The starting design is an 84-residue minibinder with three helices, modelled against a saccharopine dehydrogenase NADP-binding domain-containing protein from Alphaproteobacteria.

Target: MNWEVLVVGGGKIGRMVAVILQNAPEFNVTIADADEKMLAQVAELGIATKKVDVSNEVELLGALDGKNAVLSAAPYFLTPAIATAAKKAGANYFDLTEDVKSTKFVMDLAKDAKSAFMPQCGLAPGAYRIYPPPAANVV

Starting binder: DDDDDDDDEEEEEIAKLKAIFRQGYPTIVRHLGLEAEDEEEIEEYIERLAKLVAKVMKGIPSKRAAKLFFAIMQAVIFFNLLFN

Computed backbone of the complex, before any changes:
């Protein structure tokens, strides 16, 4: 069964994840961003797009409908909104943040979630400190 | 033996991780302050790192979630190669 993956943020990191995932048969990827010019650039790469204002919870939950996973490639201060919506939607949550406060929020949120929460999936700044992503509930 | 297929899959994942780390090695080594004087020491570090990441992936309960984590790691490494 293919996973439907929402990538929040159409910047360089989000695009790279989407391209890599499109080379794998297990995933269908949609990039969400509020910037229509950004989405046009993403669409030129053959990646599905959706215009979403992350600060609008109704829009965000709508974009997560039917999604198995969400990756936040958005600025860290948007983590609370995206992770909260992922929990409500029952989607598995991934992010790239190194911000300790945001990660702590995600860890607390995950304690009673029905889906997995995997903050801090990046390796670049602390490759010699490869920490396991915090364990979360598994379905 | 069915377990042989699982072992082969893990070895393949480790090999893919090593290839990715070799591509980003100059940036990673510089960032970590690693002072490798020969190719054997560098290869030993890459092996250790690949095994550590594979162990993290094995601890992820869903195979699809682990593959998604792997794709995210590839993107981060490539991003650093392009912009560092």
């Amino acid at each position: 069964m293919n996973w439907e993956v929402l990538v929040v943020g159409g910047g360089k990191i989000g695009r790279m994840v989407a391209v890599i995932l499109q080379n794998a048969p297990e995933f269908n990827v949609t990039i969400a961003d509020a910037d229509e010019k950004m989405l046009a650039q993403v669409a030129e790469l053959g990646i599905a797009t959706k215009k979403v204002d992350v600060s609008n919870e109704v829009e965000l939950l709508g974009a997560l409908d039917g999604k198995n996973a969400v990756l936040s490639a958005a600025p860290y201060f948007l983590t609370p909104a995206i992770a909260t919506a992922a929990k409500k939607a029952g989607a598995n949550y991934f992010d790239l943040t190194e911000d300790v406060k945001s990660t702590k929020f995600v860890m607390d949120l995950a304690k009673d979630a029905k889906s997995a929460f995997m903050p801090q999936c990046g390796l670049a700044p602390g490759a010699y400190r490869i920490y396991p992503p915090p364990a979360a509930n598994v379905v | 033996d069915d377990d042989d297929d699982d072992d082969d899959e893990e070895e393949e994942e480790i090999a893919k991780l090593k290839a990715i780390f070799r591509q980003g090695y100059p940036t990673i080594v510089r960032h970590l302050g690693l002072e490798a004087e020969d190719e054997e020491e560098i290869e030993e570090y890459i092996e250790r790192l690949a095994k550590l990441v594979a162990k993290v992936m094995k601890g992820i309960p869903s195979k699809r979630a682990a593959k998604l984590f792997f794709a995210i790691m590839q993107a981060v490494i490539f991003f650093n190669l392009l912009f560092n």

The binder's third helix makes most of the contact. Its Leu68 and Ile72 rest on a hydrophobic surface around the target's Trp3, Leu21 and Phe94, while its Ala75 and Phe79 follow the target helix bearing Ile13 and Met16. Its Lys67 forms a salt bridge with the target's Glu26.

All structures and outcomes here are computed, and none has been checked at the bench. Each candidate carries swaps in the binder and is compared with the incumbent, the best design so far.

The first candidate is p.Val56Thr + p.Phe69Tyr + p.Ile72Leu. Val56 grazes the target's Pro133, Phe69 meets its Cys121, and Ile72 lies among its Val17, Leu71, Phe94 and Cys121. The candidate comes out behind in the prediction, with no reliable placement on the target. Leucine branches differently from isoleucine and may fit that hollow poorly, though the swaps cannot be separated.

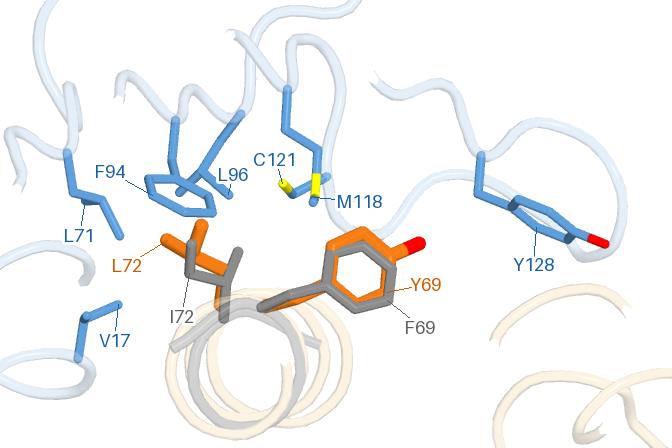
Binder swaps p.Ile72Leu and p.Phe69Tyr near target Phe94 and Cys121, with old side chains gray, new ones orange and target residues blue. Here and below, any dashes link polar atoms that lie close in one sampled model; only those that persist from model to model count as bonds in the text.

Next is p.Leu32Val + p.Leu52Phe + p.Arg64Phe + p.Ala75Arg. Leu32 has no lasting contact, Leu52 touches the target's Ile130, Arg64 lies on its Trp3 and hydrogen-bonds to its Met1 backbone, and Ala75 faces its Met16 and Val17. The prediction puts this one behind and cannot settle on a binding mode. A long, charged arginine plausibly lacks room where alanine met a greasy helix.

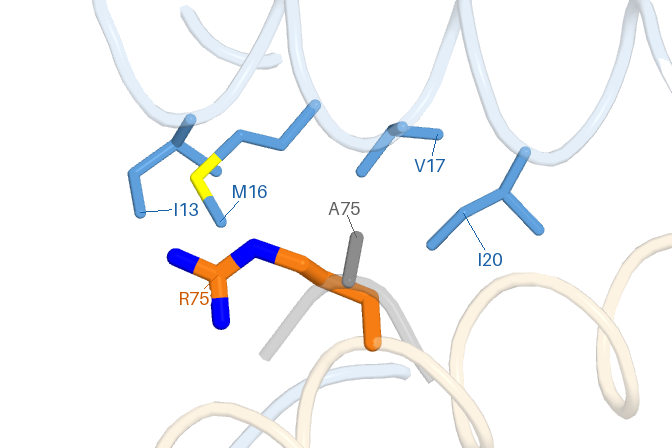
Binder swap p.Ala75Arg beside target Ile13, Met16, Val17 and Ile20.

In p.Asp6Leu + p.His31Lys + p.Val56Gly + p.Pro61Gly, Asp6 starts free of the target, His31 and Val56 only brush it, and Pro61 touches its Val138. The result is about level. Lys31 reaches the target's Val19, and the binder's Ile28 and Leu32 find the same helix, while Gly61 lets go. Gains and losses may cancel.

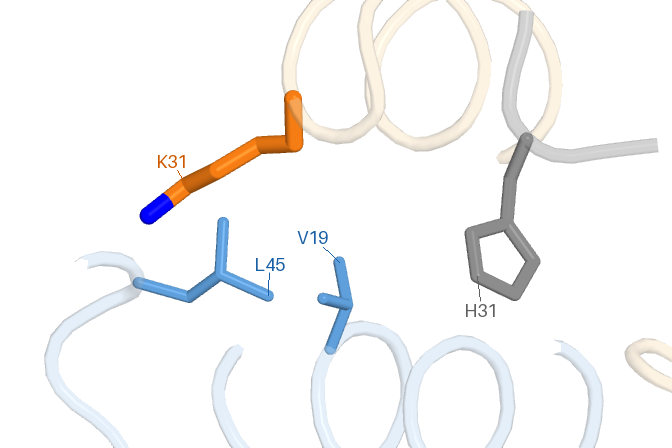
Binder swap p.His31Lys near target Val19 and Leu45, with the old binder laid onto the new pose.

The candidate p.Arg64Pro + p.Phe79Tyr alters the arginine bonded to the target's Met1 and the ring against its Lys12 and Ile13. It draws even with the incumbent. Pro64 gives up the hydrogen bond but keeps the target's Trp3, and Tyr79 adds its Met16. The binder resettles, trading some contacts for others, so the hydrogen bond appears dispensable.

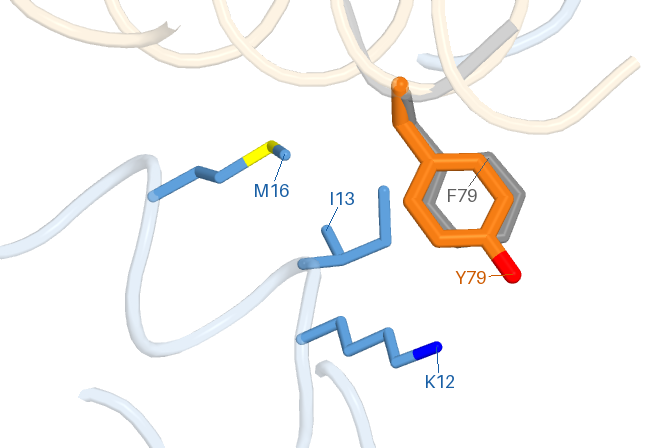
Binder swap p.Phe79Tyr with target Lys12, Ile13 and Met16.

With p.Val76Lys + p.Phe78Val, the residues replaced lie against the target's Gly122 and Met16, respectively. This pair falls behind in the prediction, and its position is uncertain. Glycine lets a neighbor approach the backbone closely, which probably suits compact valine better than lysine. Losing the ring at 78 may also matter.

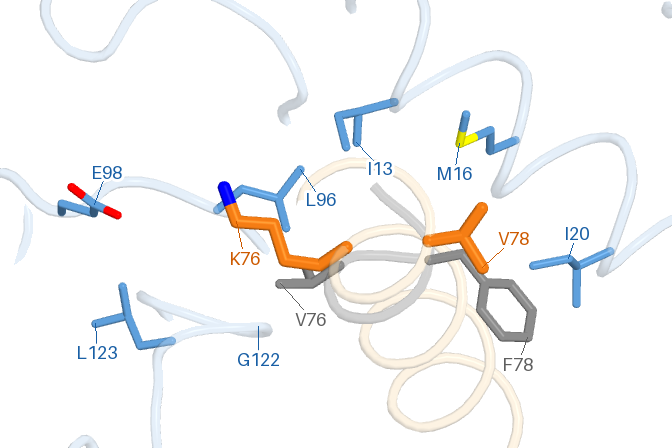
Binder swaps p.Val76Lys and p.Phe78Val near target Met16, Ile20 and Gly122.

Now consider p.His31Trp + p.Leu68Tyr + p.Val76Met. His31 skims the target, Val76 meets its Gly122, and Leu68 nestles among its Trp3, Val5, Leu21, Phe27 and Phe94. The candidate comes out behind, without a dependable pose. Tyrosine would push a ring and a hydroxyl into an oily pocket, and methionine again lengthens position 76. Either could be responsible.

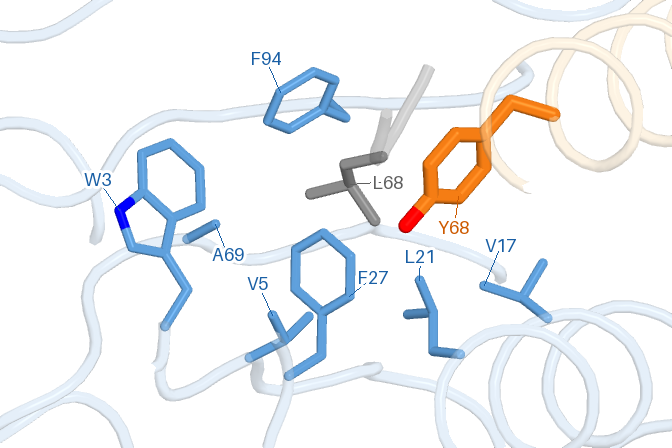
Binder swap p.Leu68Tyr among target Trp3, Val5, Leu21, Phe27 and Phe94, with the variant laid onto the earlier pose.

In p.Ile60Val + p.Ala65Glu + p.Val76Leu + p.Asn80Phe, the original residues touch the target's Met118, Trp3, Gly122 and, lightly, Ala124, in that order. The incumbent stays ahead, and the model cannot place the candidate with assurance. Glutamate brings charge to a nonpolar patch, and leucine, like the other replacements for Val76, may be too large.

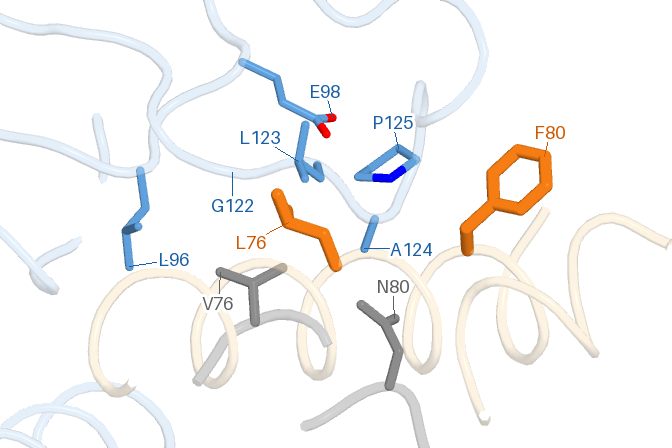
Binder swaps p.Val76Leu and p.Asn80Phe near target Gly122 and Ala124, with the variant laid onto the earlier pose.

The set p.Leu32Asn + p.Leu68Phe + p.Ile72Gly changes the unengaged Leu32 and both residues flanking the target's Phe94. It lands behind in the prediction, and no trustworthy complex emerges. Glycine removes a central hydrophobic side chain and tends to loosen a helix, while phenylalanine may crowd the neighboring pocket.

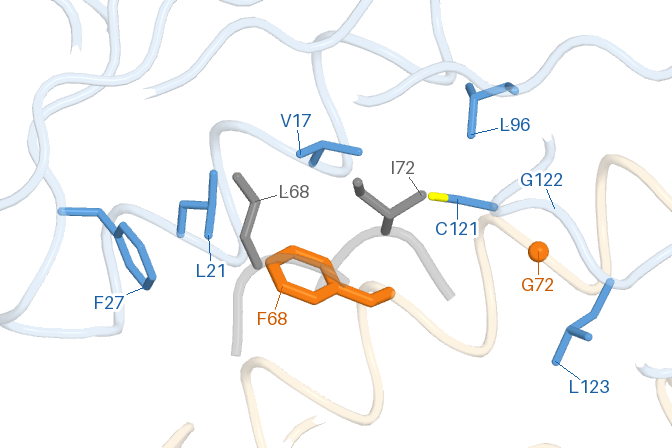
Binder swaps p.Leu68Phe and p.Ile72Gly near target Val17, Leu21, Phe27 and Cys121, with the variant laid onto the earlier pose.

Then comes p.Gly24Asp + p.Ile28Val + p.Ala75Gly. Gly24 and Ile28, in the binder's first helix, have no consistent contact, while Ala75 presses against the target's Met16 and Val17. This candidate comes out far ahead in the prediction and becomes the incumbent, with all three swaps carried forward.

The binder repositions and its first helix joins the interface. Val28 meets the target's Val19 and Ile20, Leu32 meets its Met16, and His31 touches its Val19 and hydrogen-bonds to its Leu45 backbone. Asp24 and Gly75 make only glancing contact. Smaller side chains at 28 and 75 may let both helices close around the target helix, though no swap is tested alone.

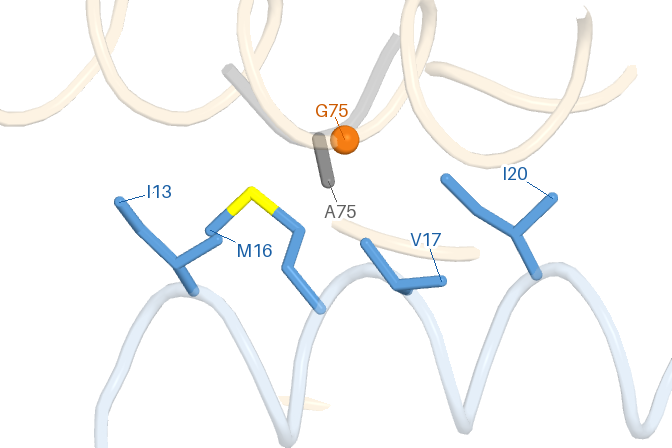
Binder swap p.Ala75Gly facing target Ile13, Met16, Val17 and Ile20.

On this base, p.Leu32Ala + p.Leu52Asn + p.Ile60Val alters Leu32, now against the target's Met16 and Leu45, Leu52 against its Ile130, and Ile60 against its Met118 and Val138. The prediction leaves it far behind, with its docking unresolved. Each swap removes hydrophobic surface, so several supports probably weaken together.

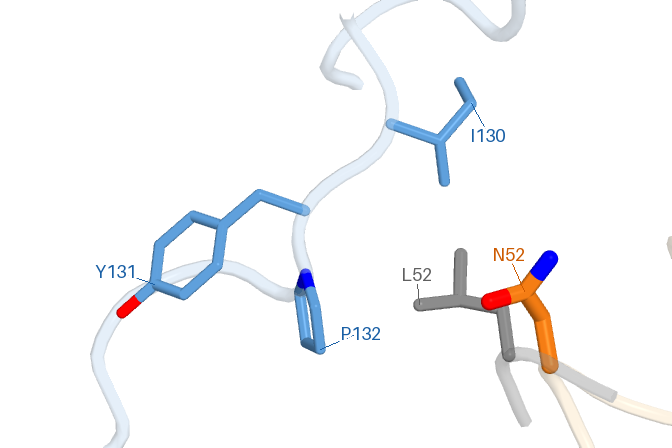
Binder swap p.Leu52Asn near target Ile130, Tyr131 and Pro132, with the variant laid onto the earlier pose.

In p.Gly59His + p.Ala65Leu, Gly59 just reaches the target's Val138 and Ala65 touches its Trp3. The pair comes out ahead, and both swaps enter the incumbent. Leu65 spans the target's Trp3, Asn92 and Phe94, whereas His59 finds no stable partner. Leucine probably fills space that alanine left empty. The binder's Val56 and Met73 also gain the target's Tyr128 and Cys121, respectively, while its Leu52 leaves Ile130.

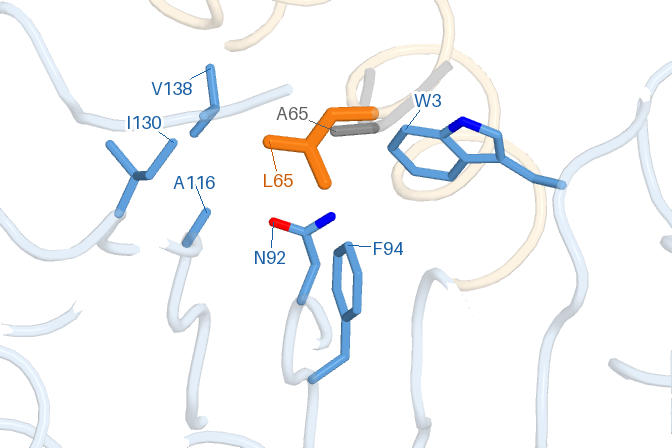
Binder swap p.Ala65Leu with target Trp3, Asn92 and Phe94.

The candidate p.Val28Ala + p.His31Tyr + p.Leu65Val + p.Leu68Phe changes Val28 and His31, both on the target's Val19, and the two leucines on its Trp3 and Phe94. It trails by a wide margin in the prediction. Ala28 hardly reaches the target, Tyr31 lacks the bond to the target's Leu45, and Val65 trades leucine's partners for Val138. Phe68 keeps the same neighbors, so the visible losses suggest that the other positions matter here.

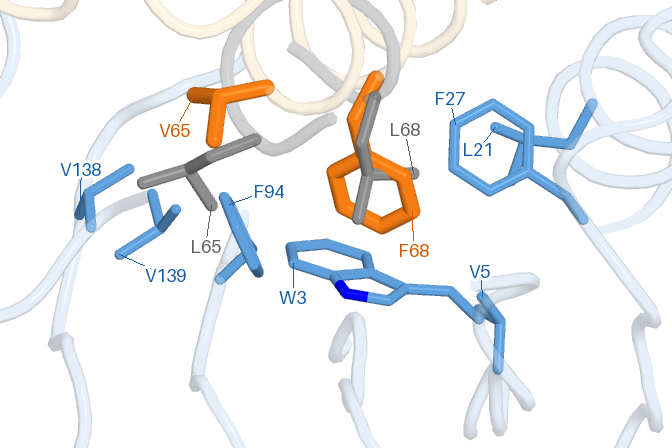
Binder swaps p.Leu68Phe and p.Leu65Val near target Trp3, Phe27, Phe94 and Val138.

Next, p.Thr27Leu + p.Asp38Ser + p.Phe69Tyr + p.Ile77Tyr replaces Thr27, which grazes the target's Asn23, the unengaged Asp38 and Ile77, and Phe69, now against the target's Phe94, Met118 and Cys121. The prediction places it ahead, and all four swaps are kept. Tyr69 holds Met118 and Cys121 but leaves Phe94, and the other new residues make no regular contact. The binder's Ile60 and Pro61 gain the target's Ile130 and Pro134, yet the contacts do not clearly explain the improvement. Tyr69 also appeared in the first candidate, so its setting or its companion swaps evidently matter.

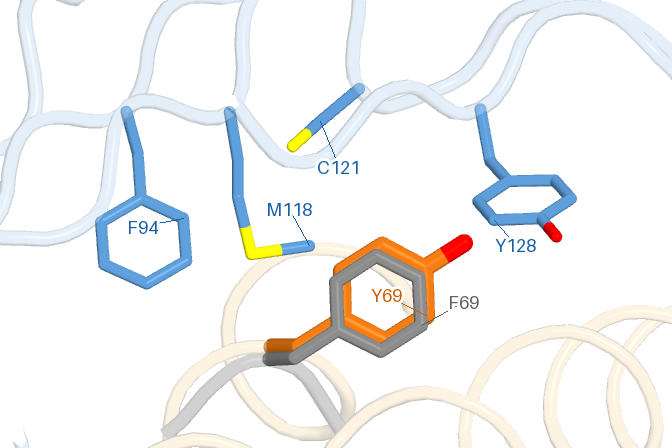
Binder swap p.Phe69Tyr with target Phe94, Met118, Cys121 and Tyr128.

In p.His31Lys + p.Arg64Pro + p.Met73Lys, His31 and Arg64 start out bonded to the target backbone at Leu45 and Met1, and Met73 lies on its Cys121 and Gly122. The prediction finds little difference, and the incumbent stays. Lys31 preserves histidine's contacts, Pro64 loses its bond, and Lys73 hydrogen-bonds to the backbone of the target's Cys121 and Leu123. Those polar contacts may offset the lost packing.

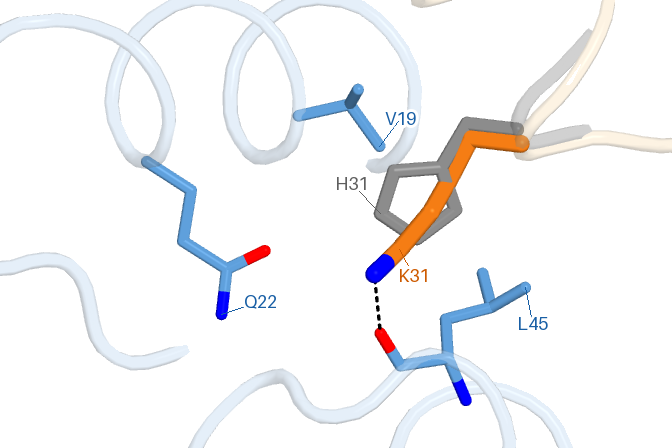
Binder swap p.His31Lys near target Val19, Gln22 and Leu45.

The pair p.Leu32Asp + p.Gly75Ser changes a leucine against the target's Met16, Val19 and Leu45 and a glycine skimming the Met16 helix. It comes out far behind. Asp32 retains only a faint touch on Met16, Ser75 presses on Met16 and Val17, and the binder's His31 loses its hydrogen bond. Charge likely suits this hydrophobic patch poorly, and serine may hold the helices apart despite adding contact.

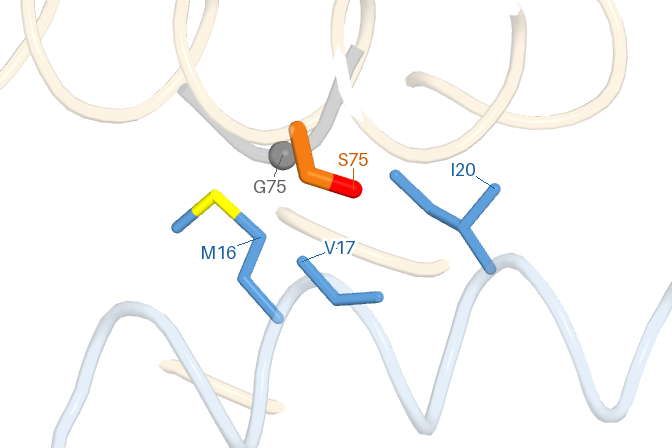
Binder swap p.Gly75Ser facing target Met16, Val17 and Ile20.

The candidate p.Arg64Pro + p.Leu68Ile + p.Met73Lys revisits Arg64 at the target's Met1 and Trp3, Leu68 in the pocket beside its Phe27, and Met73 on its Cys121. It falls far behind in the prediction. Pro64 and Lys73 behave much as before, but Ile68 no longer reaches the target's Val5 or Leu21. Since the other two swaps were tolerated alongside Lys31, isoleucine is the likeliest cause: branching nearer the backbone, it seems to fill the pocket less deeply.

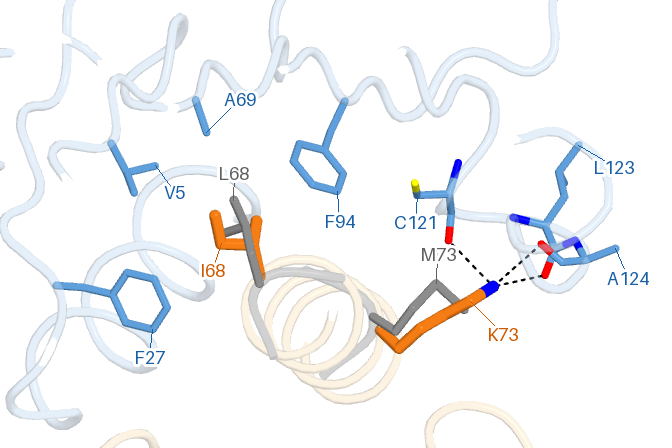
Binder swaps p.Leu68Ile and p.Met73Lys near target Val5, Phe27, Phe94, Cys121 and Leu123.

The best design overall is p.Gly24Asp + p.Thr27Leu + p.Ile28Val + p.Asp38Ser + p.Gly59His + p.Ala65Leu + p.Phe69Tyr + p.Ala75Gly + p.Ile77Tyr. It comes out far ahead of the start in the prediction, with a confidently modelled interface.

Final binder: DDDDDDDDEEEEEIAKLKAIFRQDYPLVVRHLGLEAESEEEIEEYIERLAKLVAKVMKHIPSKRLAKLYFAIMQGVYFFNLLFN

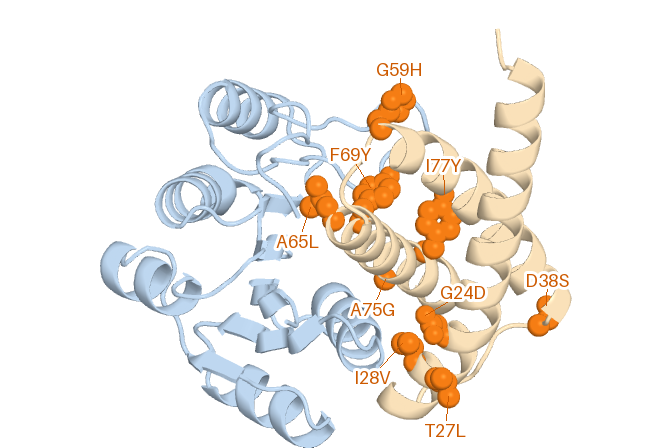
The final complex, with the target pale blue, the binder pale orange and side chains that differ from the start as orange spheres.

The predictions favor a binder that covers two hydrophobic regions of this target. On the surface around the target's Trp3, Leu21 and Phe94, they favor leucine at binder positions 65 and 68 and isoleucine at 72. Shape appears to count, since every candidate replacing Leu68 or Ile72 falls behind. Around the target's Met16, Val19, Ile20 and Leu45, they favor valine at 28, leucine at 32, histidine or lysine at 31 to bond with the backbone, and glycine at 75 for a close approach.

Between these regions, compact Val76 suits the target's Gly122, while binder positions 64 and 73 seem more forgiving. The predictions argue against enlarging 75 or 76, placing aromatic rings at 31 or 68, and making 32 or 65 small or charged. Because the swaps always come in groups, these preferences remain inferences.